# Editing a nanobody against bacterial thioredoxin

The target was bacterial thioredoxin: MSNVGKTDQASFDTDVINSDKPVLVDFWAEWCGPCRTLAPVLDEVAGEVGENAKILKVNVDENGDLAQKYGIRGIPTMIFFKNGEPAKTLVGLQGKDEIKKTLEELA

The starting nanobody, numbered sequentially rather than by an antibody scheme, was: QLQLVESGGGLVQAGGSLRLSCTASGSSDNMGWFRQGPGKEREFVAVIDLYDGRTYYVDSVKGRFTISRDNAKNTLYLQMNSLKSEDTAVYYCAALRDIRGVLIFYWGKGTRVTVSS

Modelled complex:
């Protein structure tokens, strides 16, 4: 159903750090209204970028260590990874075109 | 600046109860409780949506802890029942404001809860 996957502390190295394509990581929580508004936008982006990038979610309630490691001060926050390193951060609601453009620039 | 003041922490025996309070100096969209145990990272405990009253809990406290609020006093509560040693932590009040499509965290200074066996 969703084109957006999930990751966590245990899987993060495999899913994000060791990925050979760009990875968007969306930090979110179930109780976060703006996060729910962003979710369908990320589904559309995931479908449109296909195999050129990964889009994954990290639930901050279950992964406080990752949220702390990457300095998450608000949600949603999207961190774009390239070659295992953070390359760009978008905070808050963003439009489909900006998210896609960001992923394409990292390809 | 949103300010949060917690109270109600203390020493309690396992199986006991404690009620934490947090008074906020202004409005927010969500409020909640997070905790940090010895040698651990801060973790989610409970959040309440201040608009619709919907509540969210980490699984380990469901059925034992109840989050609530008093709108007249702008005060958030956490009723903690059937306390266990693993509940020992500094408990932080948190408020979250929606600022242009992002919920920004604001934190209190914390109140210590120690559960003795």
């Amino acid at each position: 159903m969703s084109n957006v996957g999930k990751t966590d502390q245990a899987s993060f190295d495999t899913d994000v750090i060791n990925s050979d394509k760009p990875v968007l990581v969306d930090f979110w929580a179930e109780w976060c209204g703006p996060c729910r508004t962003l979710a369908p936008v990320l589904d559309e982006v995931a479908g449109e970028v296909g195999e050129n990038a990964k889009i994954l979610k990290v639930n901050v309630d279950e992964n406080g260590d990752l949220a702390q490691k990457y300095g998450i001060r608000g949600i949603p926050t999207m961190i774009f990874f390239k070659n295992g390193e953070p390359a760009k951060t978008l905070v808050g609601l963003q439009g489909k075109d900006e998210i896609k453009k960001t992923l394409e620039e990292l390809a | 600046q949103l300010q949060l003041v917690e109270s109600g922490g203390g020493l309690v025996q396992a199986g006991g109860s404690l009620r934490l309070s947090c008074t906020a100096s202004g409005s927010s969209d969500n409020m909640g409780w997070f905790r940090q145990g010895p040698g651990k990272e801060r973790e989610f405990v409970a959040v309440i949506d201040l608009y619709d009253g919907r509540t969210y809990y980490v699984d380990s406290v469901k059925g034992r802890f109840t989050i609530s609020r008093d709108n007249a006093k702008n005060t958030l509560y956490l009723q903690m029942n059937s306390l266990k040693s693993e509940d020992t932590a500094v408990y932080y009040c948190a408020a979250l404001r929606d600022i242009r499509g992002v919920l920004i965290f604001y934190w209190g200074k914390g109140t210590r809860v120690t559960v003795s066996s």

All structures and binding effects described here were computed, and none was measured.

## The CDR3 loop

The first variant was G101N+F105T. Binder G101 made a backbone hydrogen bond with target L93, while binder F105 lay against target W31, R73, G74 and I75 and bonded to the backbone of R73. For this variant, predicted affinity declined sharply, and the starting design remained the running best. No reliable binding pose emerged, and neither edit could be blamed alone.

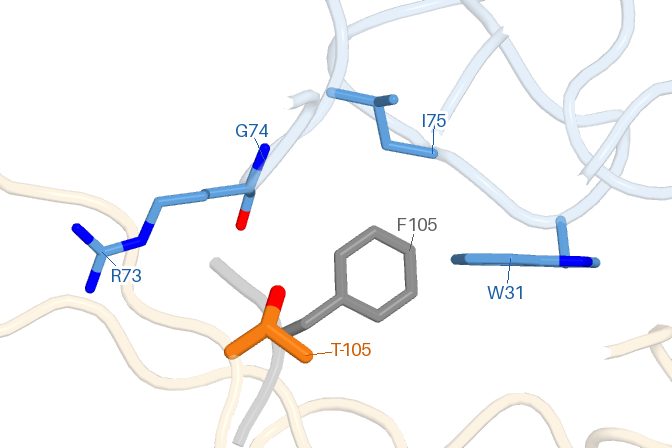
F105T laid onto the earlier pose near target W31, R73, G74 and I75, with the old side chain gray, the new one orange and target residues blue. Dashes in these pictures mark polar contacts in a single prediction; the text follows the consensus of the predictions, so the two can differ.

Next came L103F+I104L. Binder L103 touched target W31, C32 and P34 and shared a backbone hydrogen bond with I75; binder I104 only grazed target R73 and G74. In this binder, the pair reduced predicted binding and was dropped. The nanobody's placement became uncertain, perhaps because phenylalanine was too bulky for the leucine's site, though the second edit may have contributed.

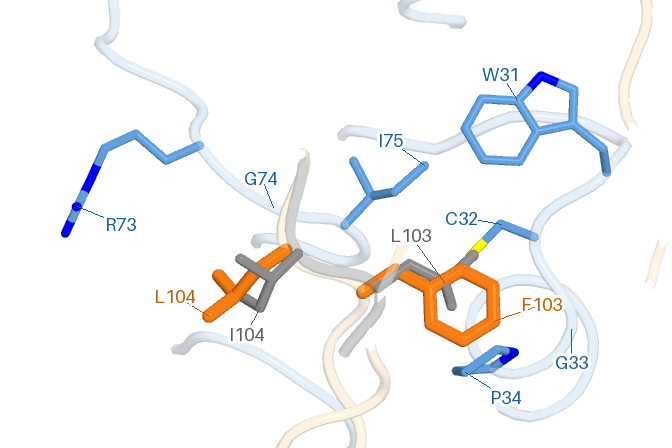
L103F+I104L beside target W31 to P34 and R73 to I75.

L96I+G101Y changed a leucine resting on target W31 and the glycine bonded to target L93. The model suggested that these edits left affinity far lower than before. It offered no dependable arrangement of the complex. Glycine permits backbone shapes that other residues resist, which might explain why both variants replacing G101 suffered, but neither isolated that edit.

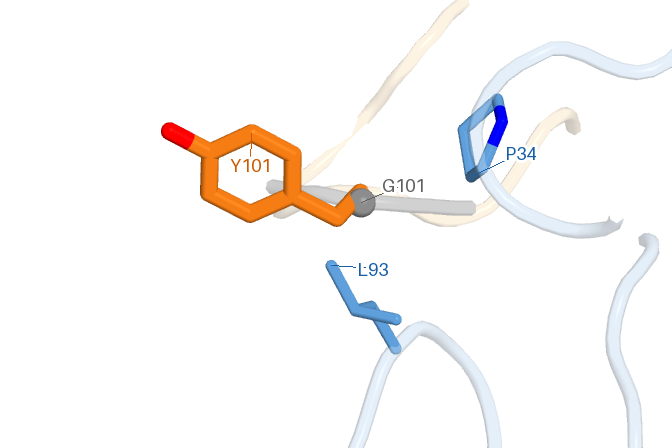
G101Y near target P34 and L93.

## CDR1 and the flanks of CDR3

In S28A+N30L, binder S28 had no lasting contact with the target, and binder N30 only brushed target W31. For this variant, predicted affinity improved greatly, making it the running best. The new L30 packed against W31, while A28 still had no steady partner. Covering more of the tryptophan ring with a nonpolar side chain was the likeliest reason, although the edits were not separated.

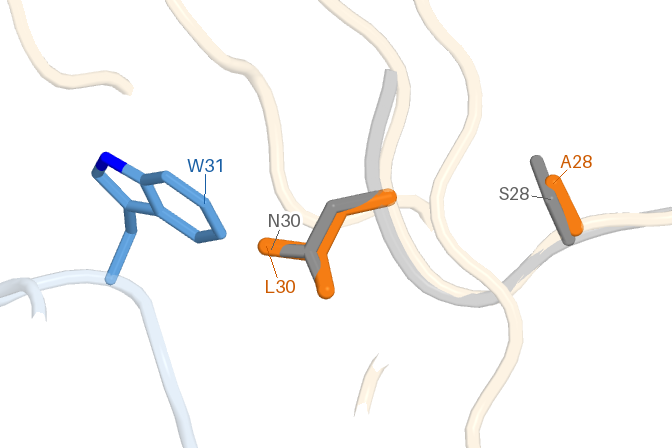
S28A+N30L with target W31.

With both edits carried forward, I104D placed an acid where isoleucine had skimmed target R73 and G74. In this binder, the edit strongly reduced predicted binding. D104 made the same faint contacts and gained no salt bridge with the arginine. The contacts did not explain the loss, though aspartate may have favored a different loop shape.

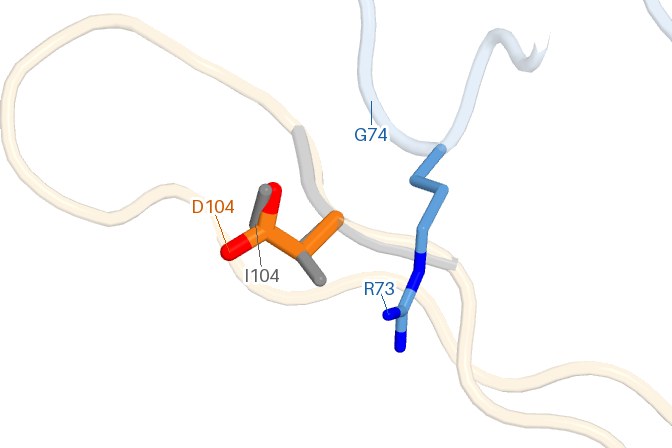
I104D beside target R73 and G74.

D98Q+I104T altered that same isoleucine and an aspartate that just reached target P34. The model suggested that the pair left affinity about where it was, and it was not kept. Binder Q98 settled against P34, while T104 stayed at the margin. Threonine is uncharged and branches near the backbone, like isoleucine, which might make it a more acceptable substitute than aspartate, unless Q98 masked a cost.

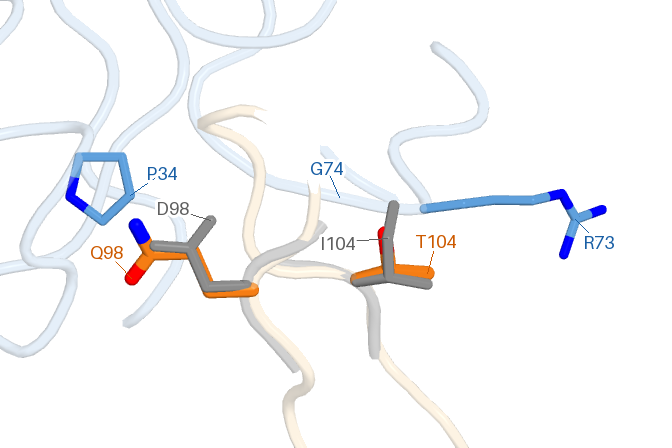
D98Q+I104T with target P34, R73 and G74.

L30P replaced the recently added leucine lying against target W31. For the L30P variant, computed affinity fell steeply. Proline still packed on the tryptophan, so contact alone was not enough. Its ring restricts the backbone and removes an amide hydrogen, which may have strained this part of the binder.

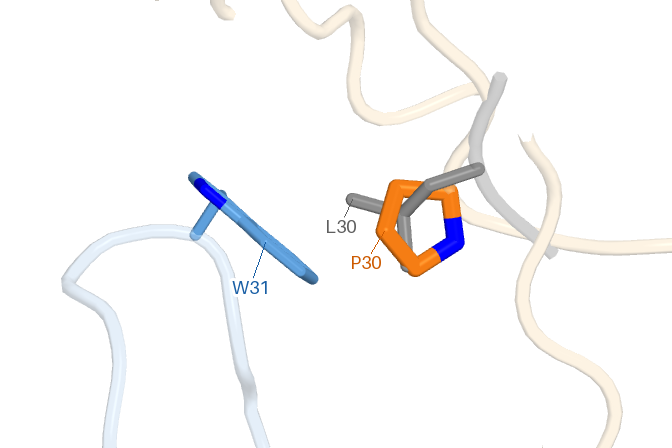
L30P beside target W31.

D98I+F105W changed the aspartate near target P34 and enlarged the phenylalanine seated among target W31, R73, G74 and I75. In this binder, the edits greatly weakened predicted binding. No trustworthy pose was found. Tryptophan may have been too large for the phenylalanine's site, but its effect could not be separated from that of D98I.

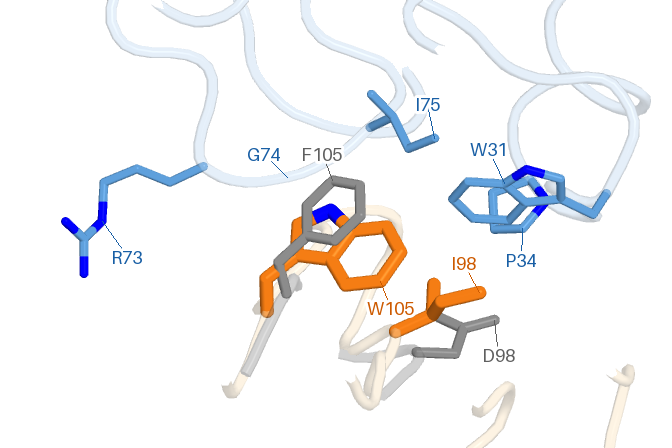
D98I+F105W laid onto the earlier pose, with target W31, P34, R73, G74 and I75.

L30T put a smaller, more polar residue in place of the leucine covering target W31. The model suggested that this left affinity much lower than before. Threonine scarcely reached the ring, like the original asparagine. This supported the idea that binder position 30 needed leucine's nonpolar reach.

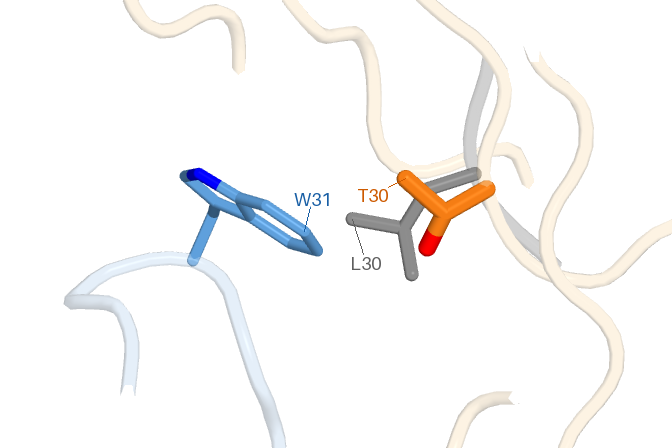
L30T beside target W31.

## CDR3 side chains and the strands around CDR2

L96P+V102A edited a leucine touching target W31 and a valine nestled against target G74, I75, V91 and G92. For this variant, predicted affinity declined. Binder P96 still met W31, A102 kept only light contacts, and binder E41 gained packing against target Q68. Either proline's backbone restriction or the lost valine packing could have been responsible.

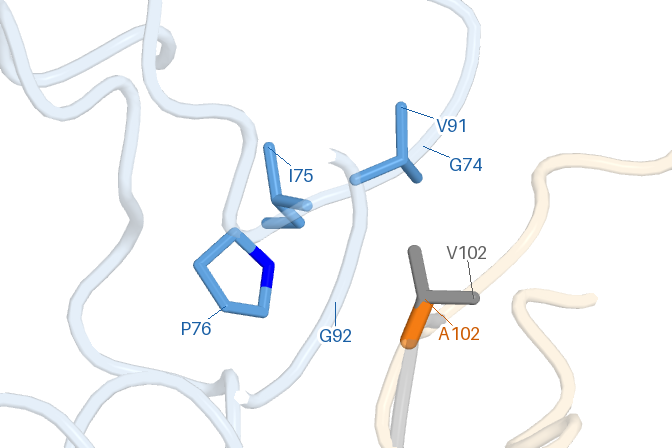
V102A among target G74, I75, P76, V91 and G92.

V47L+Y56R changed two binder residues that both leaned on target W31. In this binder, the pair reduced modelled binding. Both new side chains still touched W31, R56 formed a salt bridge with target E30, and binder E41 gained hydrogen bonds to the backbones of target G64 and D65. Polar contacts compete with water, and these may not have made up for a poorer fit around the tryptophan.

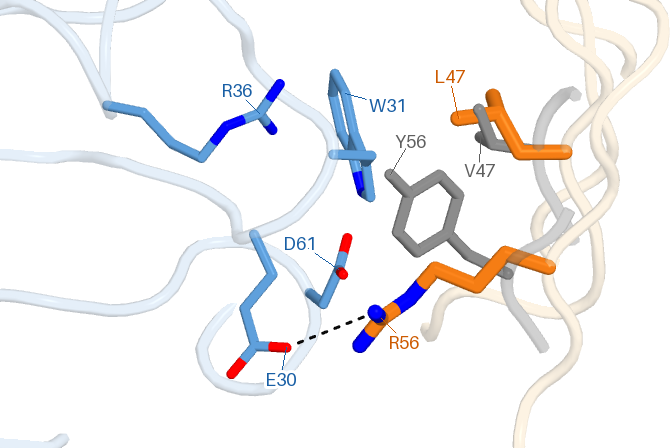
V47L+Y56R with target E30, W31, R36 and D61.

Y56L changed only the tyrosine resting against target W31. The model suggested that this left affinity far below that of the running best. Leucine kept the contact, so being nonpolar was apparently insufficient. A flat aromatic ring probably matched the tryptophan better than either leucine or arginine.

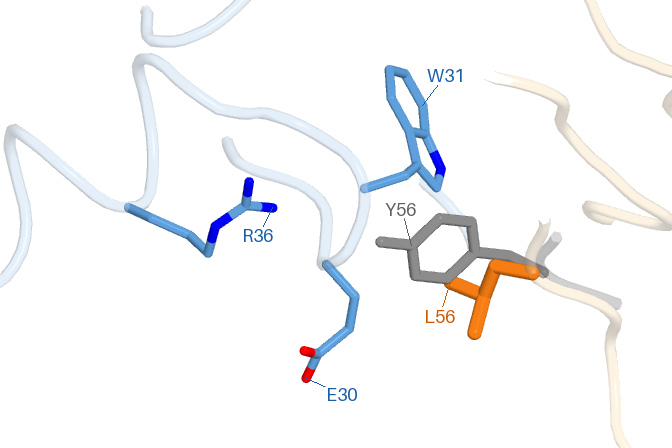
Y56L near target E30, W31 and R36.

V102A was then made alone, trimming the valine that met target G74, I75, V91 and G92. For the V102A variant, predicted affinity improved, and it became the running best. Alanine only lightly touched target I75, P76, V91 and G92, so the contacts did not explain the gain; a smaller residue may have eased crowding between the loop's backbone hydrogen bonds. The result also pointed to L96P as the harmful edit in the earlier pair.

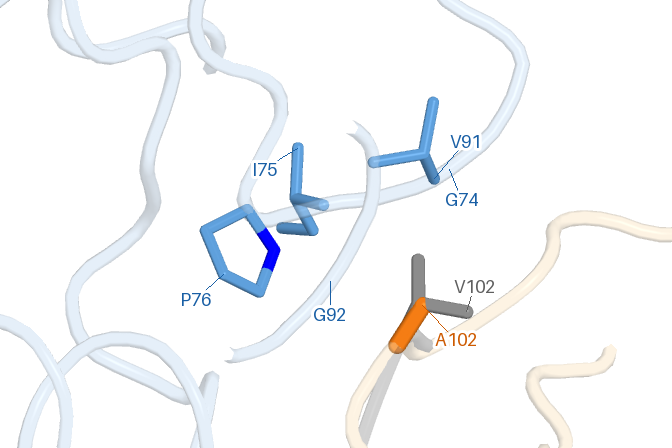
V102A with target G74, I75, P76, V91 and G92.

## The side chains surrounding target W31

With A102 retained, L96Y put an aromatic ring in place of a leucine adjoining target W31. In this binder, the edit sharply reduced predicted binding. Y96 packed against the tryptophan, but binder F105 lost its own contact with it. The larger side chain probably disturbed its neighbor's fit.

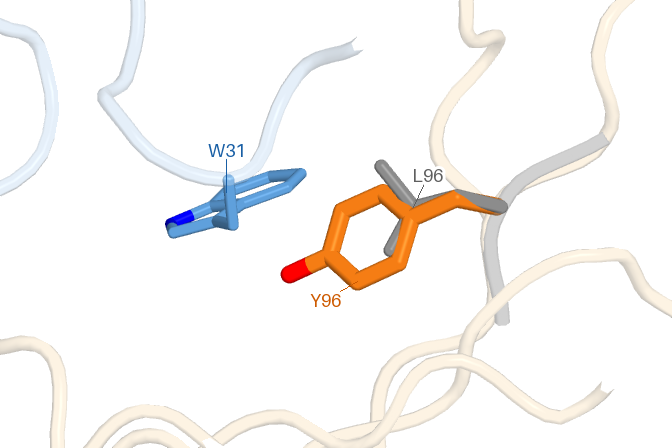
L96Y beside target W31.

L30Y+F105E replaced another leucine on target W31, along with the phenylalanine spanning target W31 and R73 to I75. The model suggested that this left affinity far lower than before. Binder Y30 kept the W31 contact and added a hydrogen bond to the backbone of target G33, but E105 touched only R73 and lost the backbone bond. Losing the phenylalanine's interactions seemed the likelier cause, although Y30 was never tested alone.

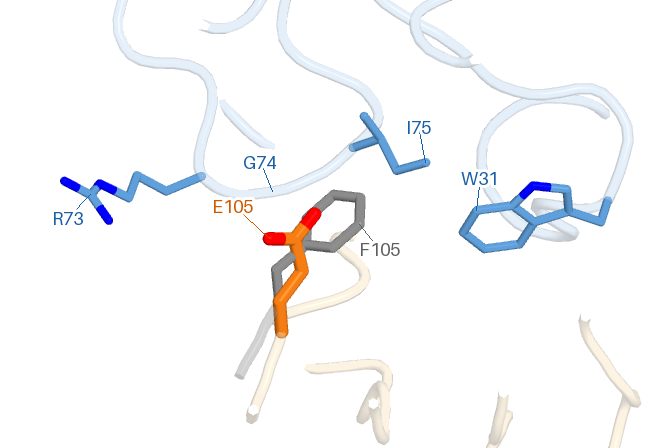
F105E with target W31, R73, G74 and I75.

Y56F+F105N removed the hydroxyl from the tyrosine on target W31 and exchanged that same spanning phenylalanine for a small amide. For this variant, predicted affinity dropped heavily. The binder could not be placed with confidence. Since Y56F preserved the ring, F105N was the more plausible, though unproven, cause.

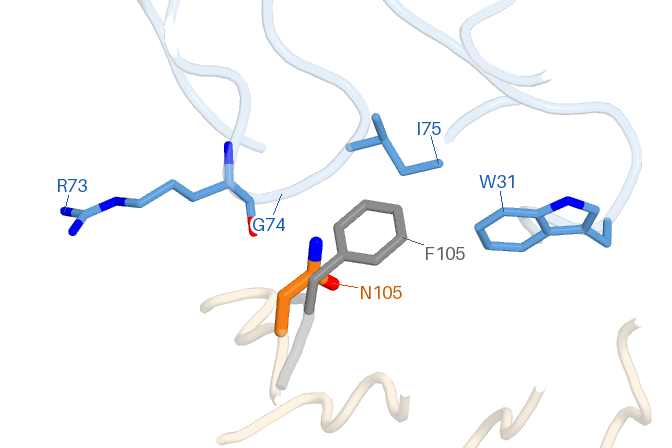
F105N laid onto the earlier pose near target W31, R73, G74 and I75.

## The whole interface

The best design carried S28A+N30L+V102A. It had a confidently modelled interface and was predicted to bind far better than the starting nanobody.

Its sequence was: QLQLVESGGGLVQAGGSLRLSCTASGSADLMGWFRQGPGKEREFVAVIDLYDGRTYYVDSVKGRFTISRDNAKNTLYLQMNSLKSEDTAVYYCAALRDIRGALIFYWGKGTRVTVSS

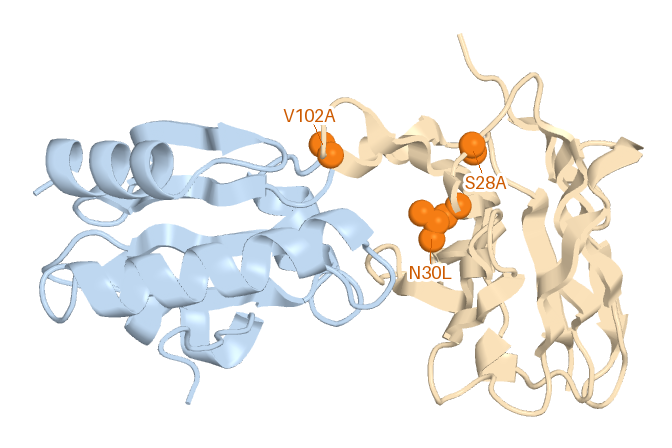
The final complex, with the target pale blue, the binder pale orange and the side chains of S28A+N30L+V102A as orange spheres.

The predictions favored a close, largely nonpolar enclosure for target W31, built from binder L30, F44, V47, Y56, L96, L103 and F105. Shape mattered within it: leucine did best at positions 30 and 96, and the aromatic tyrosine at 56. Every variant replacing F105 fared much worse, though each included a second edit.

They also favored a CDR3 backbone paired with the target's, joining binder G101 to target L93, binder L103 to target I75 and binder F105 to target R73. Along this stretch, the preferred design kept glycine at 101, a small alanine at 102, leucine at 103 and an uncharged residue at 104.

The binder edits to avoid were proline at 30 or 96, a short polar residue at 30, leucine at 56, a bulky ring at 96 and aspartate at 104. New salt bridges and hydrogen bonds did not rescue predicted binding in variants that reshaped the enclosure around target W31.